# Tuning a nanobody against an MMB_0454 family protein

A phenylalanine sits midway along a strand of the target, an MMB_0454 family protein from Metamycoplasma equirhinis. That strand and the nearby loops and helices form the site for a 125-residue nanobody. All structures and outcomes here are computed, so experiments could tell a different story.

Target sequence, possibly a single domain: MNYIFVNTKMNFTFQVDIETIKKSINQIFENDDNEIKINNLQINPNMQHSNIEINLTYQIKSLNNFAFETKKILFLIEQKINSLINTKPTNINLVFKGVY

Starting nanobody: QVQLVESGGGSVQAGGSLRLSCAASGSISSFGAVGWFRQAPGKEREGVAALDIGLNILYYADSVKGRFTVSLDNAKNTVYLQMNSLKPEDTALYYCAAGLQPPNRRNPFTGYDYWGQGTQVTVSA

Numbering runs sequentially along each chain and follows no antibody scheme. Each variant is made from the best design so far, called the baseline, and compared with it. Changes are always in the binder.

## 1. R105N

What happens to predicted affinity when R105N is introduced? It falls sharply. In CDR3, R105 lies against target F14 and hydrogen-bonds to the backbone of target S83 and L84. With asparagine, the binder has no reliable placement. The shorter side chain probably cannot both cover the ring and reach that backbone. R105 stays.

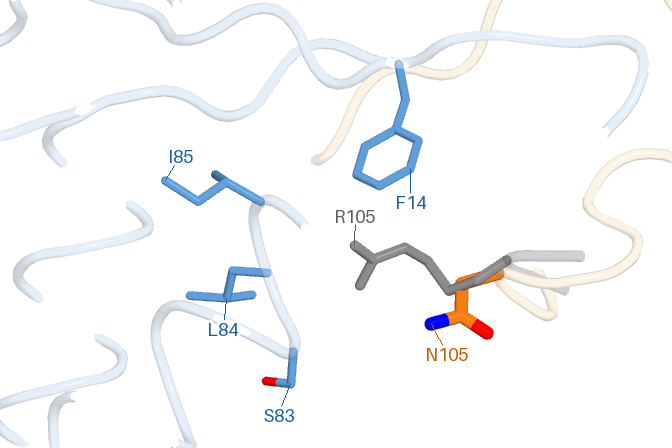
R105N near target F14, S83, L84 and I85, with the old side chain gray, the new one orange and target residues blue. The close-ups each come from a single predicted structure, whose polar contacts are dashed; the text goes by what most predictions agree on, which may be fewer bonds.

## 2. I57L

Would I57L leave the binder binding any differently in the model? Yes, much more weakly. I57 in CDR2 rests on target F14 and V16, while the leucine variant finds no convincing pose. Both side chains are hydrophobic and equal in size, so isoleucine's branching close to the backbone may be what matters. The baseline stands.

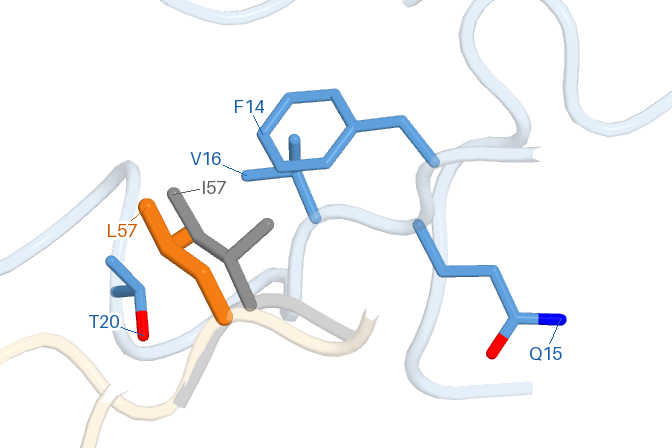
I57L beside target F14, Q15, V16 and T20.

## 3. Y59F

Does Y59F bring about stronger predicted binding? No, binding weakens. Y59 in CDR2 packs against target F12 and F14, and phenylalanine does the same. Only a hydroxyl is removed, and the contacts do not explain the loss. Tyrosine is retained.

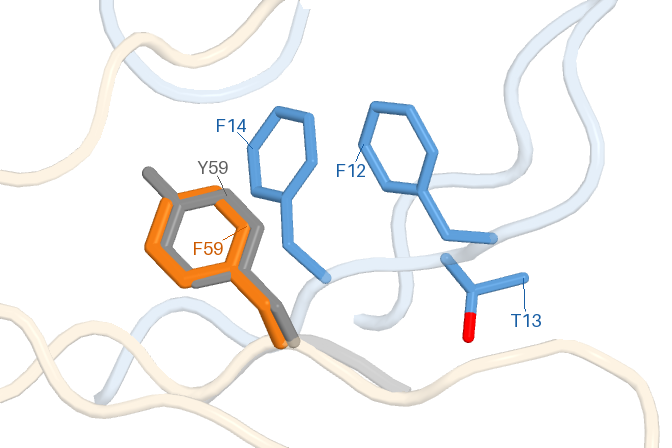
Y59F with target F12, T13 and F14.

## 4. L55M

Is L55M deleterious to predicted binding? No, it is advantageous. L55 in CDR2 packs on T20, in a target helix, and shares a backbone hydrogen bond with it. Methionine keeps the bond but loses the packing, so no added contact accounts for the gain. Its flexible, unbranched chain may sit more easily beside the helix. L55M enters the baseline.

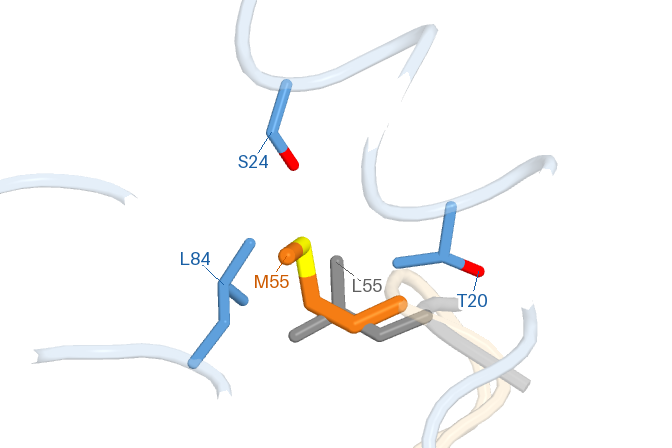
L55M near target T20, S24 and L84.

## 5. I57R and P108A

Does computed binding rise after I57R and P108A? No, it falls steeply. In this baseline, I57 touches target F14, and P108 in CDR3 touches target F12. The variant cannot be placed with confidence. Arginine brings charge to a hydrophobic patch, and alanine gives up proline's rigid ring. Either could be responsible, and both are dropped.

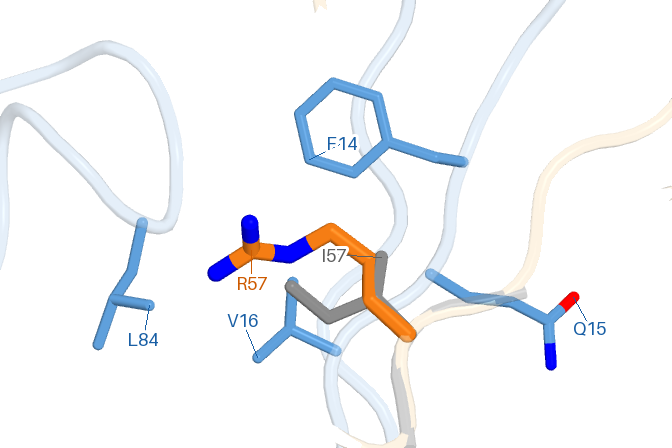
I57R, overlaid on the baseline pose, with target F14, Q15, V16 and L84.

## 6. Y59L

How does Y59L affect the binder's predicted performance? It probably underperforms the baseline by a wide margin. Tyrosine reaches both target F12 and F14, whereas leucine reaches only F14. Binder L58 also loses its packing on target Y3, although binder D62 gains a hydrogen bond to target T13. Poorer coverage of the aromatic pair is a plausible cause. Y59 stays.

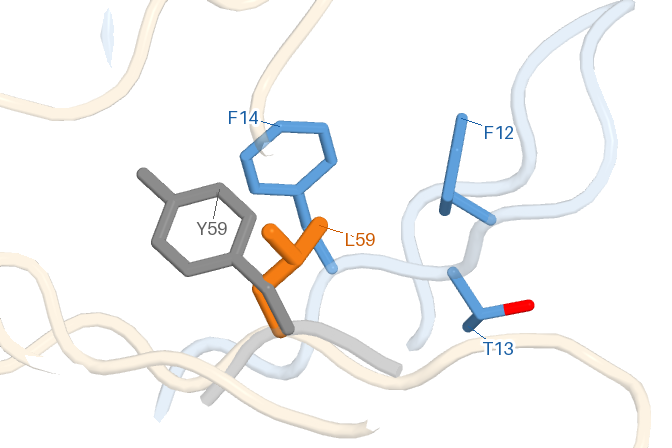
Y59L alongside target F12, T13 and F14.

## 7. L58V and Y59N

What happens to expected affinity with L58V and Y59N? It drops a long way. L58 in CDR2 packs on target Y3 and Q15 and pairs with the Q15 backbone, while Y59 covers target F12 and F14. No dependable pose remains. Valine shortens one side chain and asparagine makes the other small and polar, but their effects cannot be separated. Neither is kept.

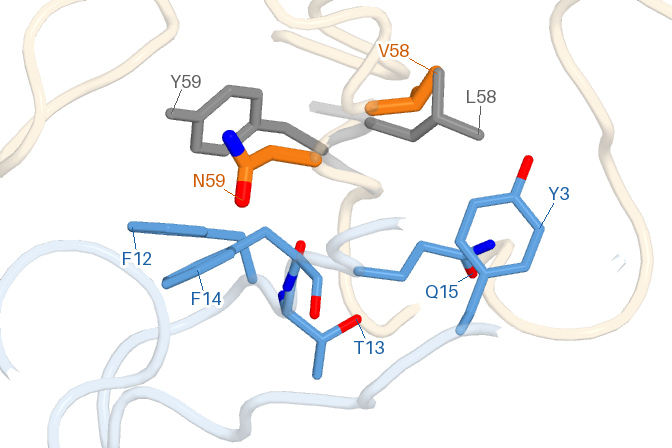
L58V and Y59N, overlaid on the baseline pose, with target Y3, F12, T13, F14 and Q15.

## 8. Y59R

Would Y59R make any difference to modelled binding? Yes, it becomes far weaker. Tyrosine's packing on target F12 and F14 gives way to an uncertain placement of the whole binder. Arginine can stack on aromatic rings, but here its charge and length seem poorly accommodated. The baseline is unchanged.

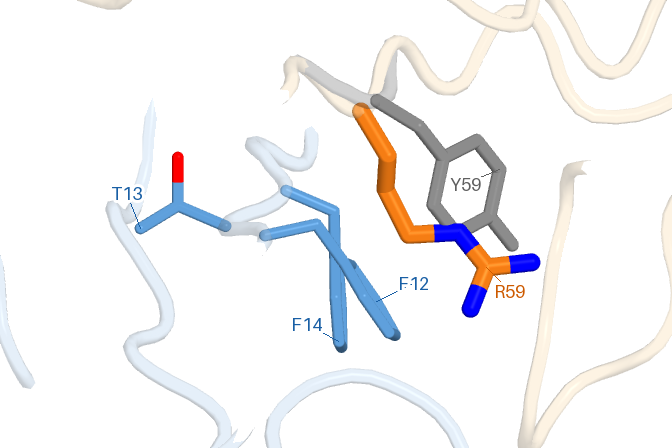
Y59R, overlaid on the baseline pose, with target F12, T13 and F14.

## 9. M55L and N56H

Do M55L and N56H bring about stronger predicted binding? No, it weakens greatly. M55 has its backbone bond to target T20, and N56 in CDR2 only grazes target Q15, D17 and T20. The variant has no settled pose. Because M55L restores the starting residue, this is the starting design plus N56H, which suggests that histidine fits this spot poorly. Both changes are discarded.

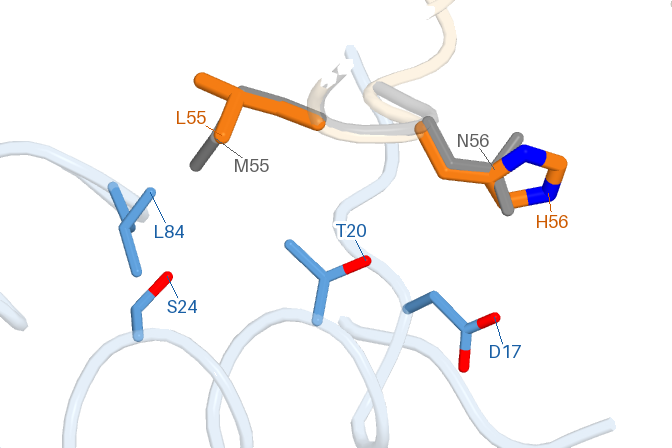
N56H and M55L near target D17, T20, S24 and L84.

## 10. P108E

Is P108E deleterious to binding in the model? Yes, severely. Proline packs against target F12, and with glutamate the binding arrangement becomes uncertain. A negative charge is a poor partner for a phenyl ring's face, and losing proline may also loosen CDR3. P108 remains.

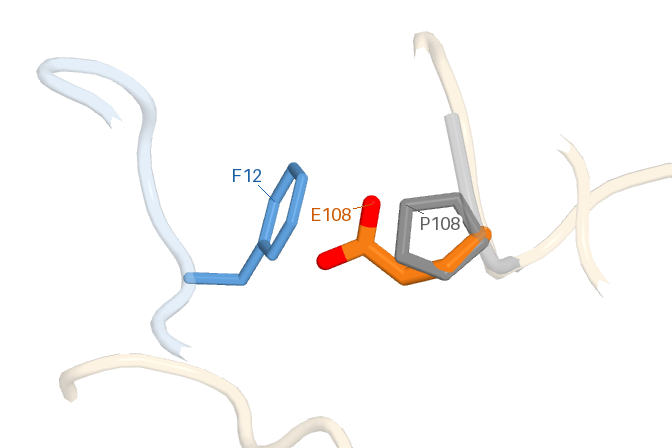
P108E, overlaid on the baseline pose, with target F12.

## 11. L58D and F109I

Does predicted binding rise after L58D and F109I? No, it falls markedly. L58 contacts target Y3 and Q15, while F109 in CDR3 just brushes target F12. The model cannot settle on a complex for this variant. Aspartate would bring negative charge near target D17, and isoleucine might alter how CDR3 packs. The cause is unresolved, and neither change is kept.

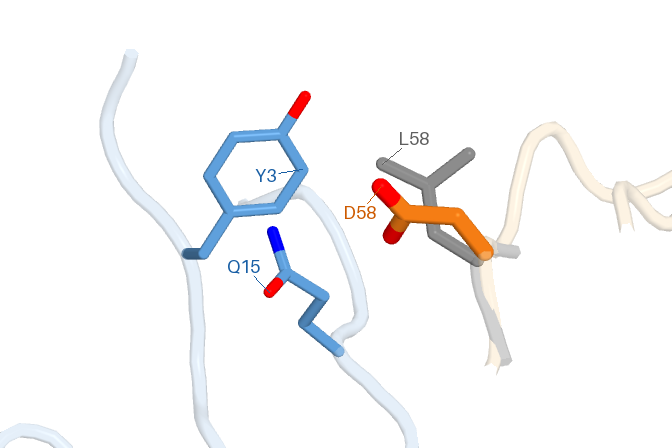
L58D, overlaid on the baseline pose, with target Y3 and Q15.

## 12. L58M and Y59F

How does the binder fare in the prediction with L58M and Y59F? It probably falls far short of the baseline. M58 keeps leucine's backbone pairing and packing with target Q15 but loses target Y3. F59 still touches target F12 and F14, while binder Y60 loses its packing on Q15. Y59F was already unfavorable alone, and the thinner packing may add to that. The baseline holds.

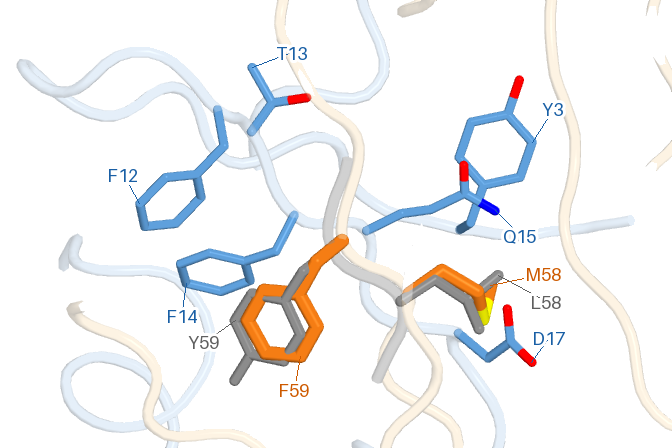
L58M and Y59F with target Y3, F12, T13, F14, Q15 and D17.

## 13. M55L and Y59S

What happens to computed affinity when M55L and Y59S are introduced? It falls heavily. The baseline's contacts from M55 to target T20 and from Y59 to target F12 and F14 give way to no trustworthy pose. This variant is the starting design plus Y59S, so small, polar serine is the likelier cause, presumably leaving the rings uncovered. Neither change is adopted.

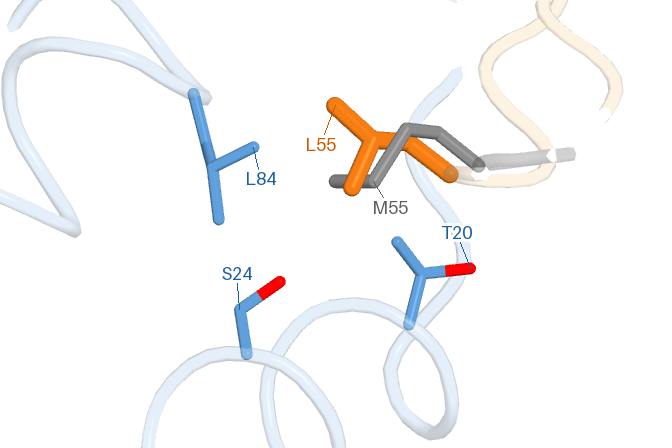
M55L beside target T20, S24 and L84.

## 14. Y59V and R106M

Would Y59V and R106M leave the binder binding any differently? Yes, it is predicted to bind more strongly. Valine keeps tyrosine's packing on both target F12 and F14. Position 106 in CDR3 only skims target M10 and F12, before and after. Binder D62 and K65 gain hydrogen bonds to target T13, and binder P108 now reaches F14, though binder L58 stops packing on target Q15.

Valine is compact and favors strand geometry, so it may let the surfaces settle together in a way leucine does not. Methionine removes a charge near hydrophobic residues. Neither change is tested alone, and both join the baseline.

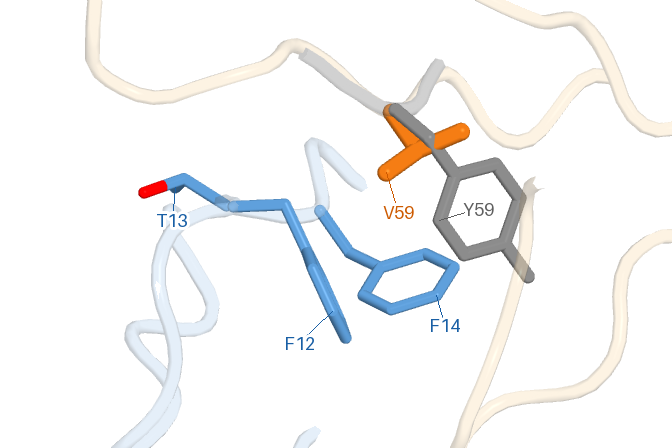
Y59V with target F12, T13 and F14.

## 15. L58R and N107R

Do L58R and N107R bring about stronger predicted binding? Yes, stronger binding results. R58 keeps the backbone pairing with target Q15 and trades leucine's packing on target Y3 for a salt bridge to target D17. Position 107 in CDR3 makes no lasting target contact with either side chain. Binder K65 gains packing on target F5 and loses its hydrogen bond to target T13. The salt bridge is an appealing explanation, but N107R could contribute indirectly. Both are carried forward.

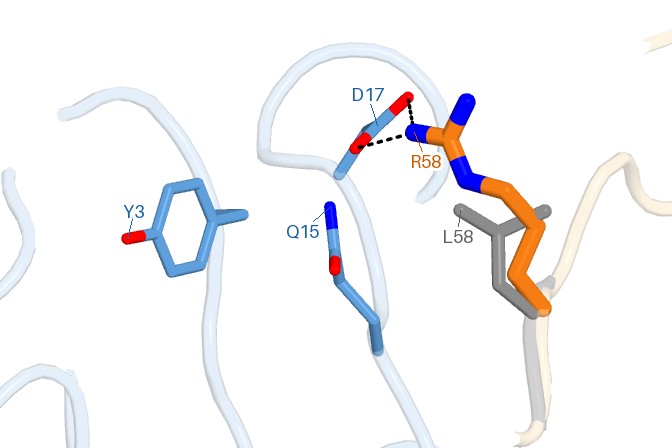
L58R with target Y3, Q15 and D17.

## 16. I57N

Is I57N deleterious to expected binding? Yes, strongly so. I57 now packs on target V16, and the asparagine variant lacks a credible pose. A polar amide is a poor match for valine's methyl groups. Given the leucine result too, this position appears to need both hydrophobicity and a particular shape. I57 stays.

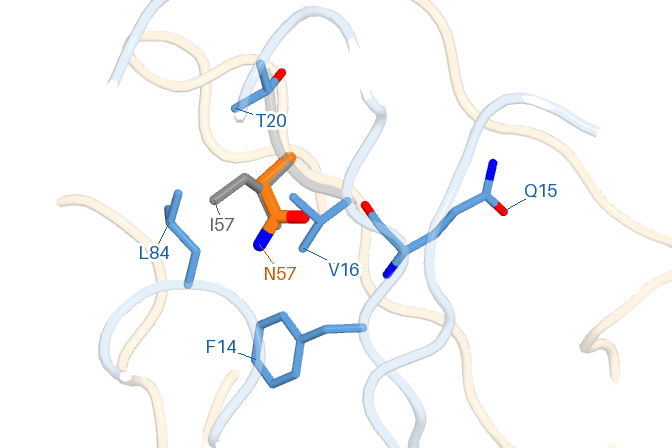
I57N, overlaid on the baseline pose, with target F14, Q15, V16, T20 and L84.

## 17. R58I and R105H

Does modelled binding rise after R58I and R105H? No, it falls substantially. R58 bonds with target Q15 and D17, while R105 lies on target F14 and bonds to the target L84 backbone. The variant's position is unresolved. Isoleucine cannot form a salt bridge and histidine lacks arginine's reach, so either may hurt. Both arginines are retained.

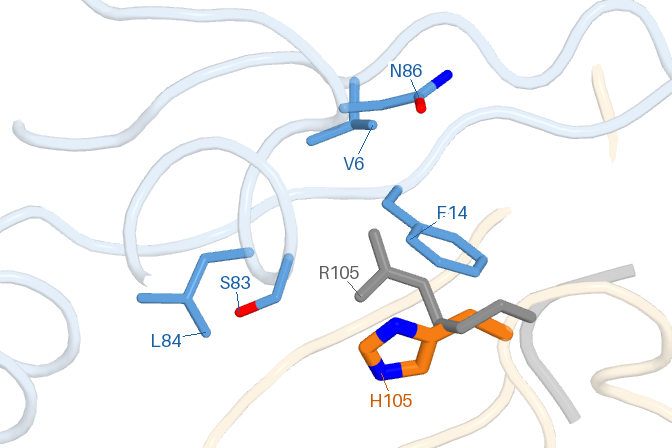
R105H near target V6, F14, S83, L84 and N86.

## 18. R58P

How does R58P affect the binder's predicted standing? It probably underperforms the baseline considerably. R58 pairs with the target Q15 backbone and forms a salt bridge to target D17, whereas proline yields no secure pose. Proline has neither a backbone NH nor a charge, so it likely disrupts both interactions. R58 stays.

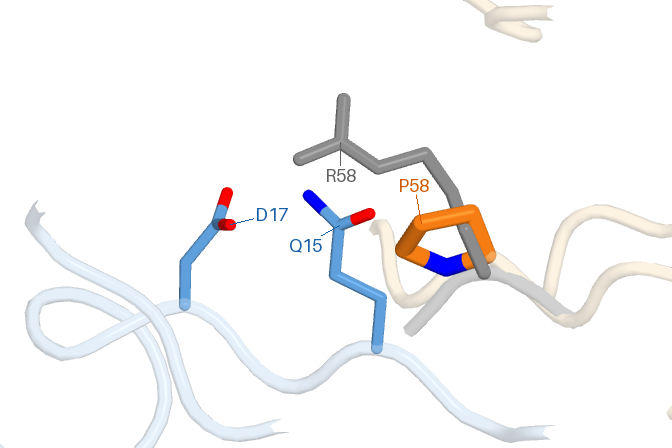
R58P, overlaid on the baseline pose, with target Q15 and D17.

## What this target wants from a binder

The best design is variant 15, carrying L55M, L58R, Y59V, R106M and N107R. It is predicted to bind far better than the starting nanobody, with a confidently modelled interface.

Final sequence: QVQLVESGGGSVQAGGSLRLSCAASGSISSFGAVGWFRQAPGKEREGVAALDIGMNIRVYADSVKGRFTVSLDNAKNTVYLQMNSLKPEDTALYYCAAGLQPPNRMRPFTGYDYWGQGTQVTVSA

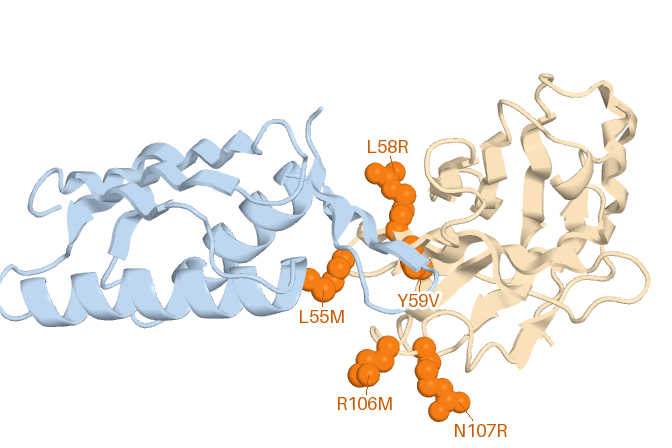
The final complex, with the target pale blue, the binder pale orange and side chains that differ from the start as orange spheres.

The predictions favor a binder that runs along the target's strand. Binder R58, Y60 and D62 pair backbone to backbone with target Q15, T13 and N11, and binder K65 packs on target F5 and T13. Positions 60, 62 and 65 lie in the framework and are never varied, so their side-chain preferences remain unknown.

Target F12, F14 and V16 favor closely fitted nonpolar partners: isoleucine at binder position 57, valine at 59 (tested only with M106) and proline at 108. Around them, the predictions favor methionine at 55 beside target T20, arginine at 58 facing target D17 (tested only with R107), and arginine at 105 spanning target F14 and the L84 backbone.

They disfavor small polar or charged replacements at 57, 59 and 108, histidine at 56, proline at 58 and a shorter side chain at 105. Chemical similarity is no safeguard either, since both I57L and Y59F weaken predicted binding.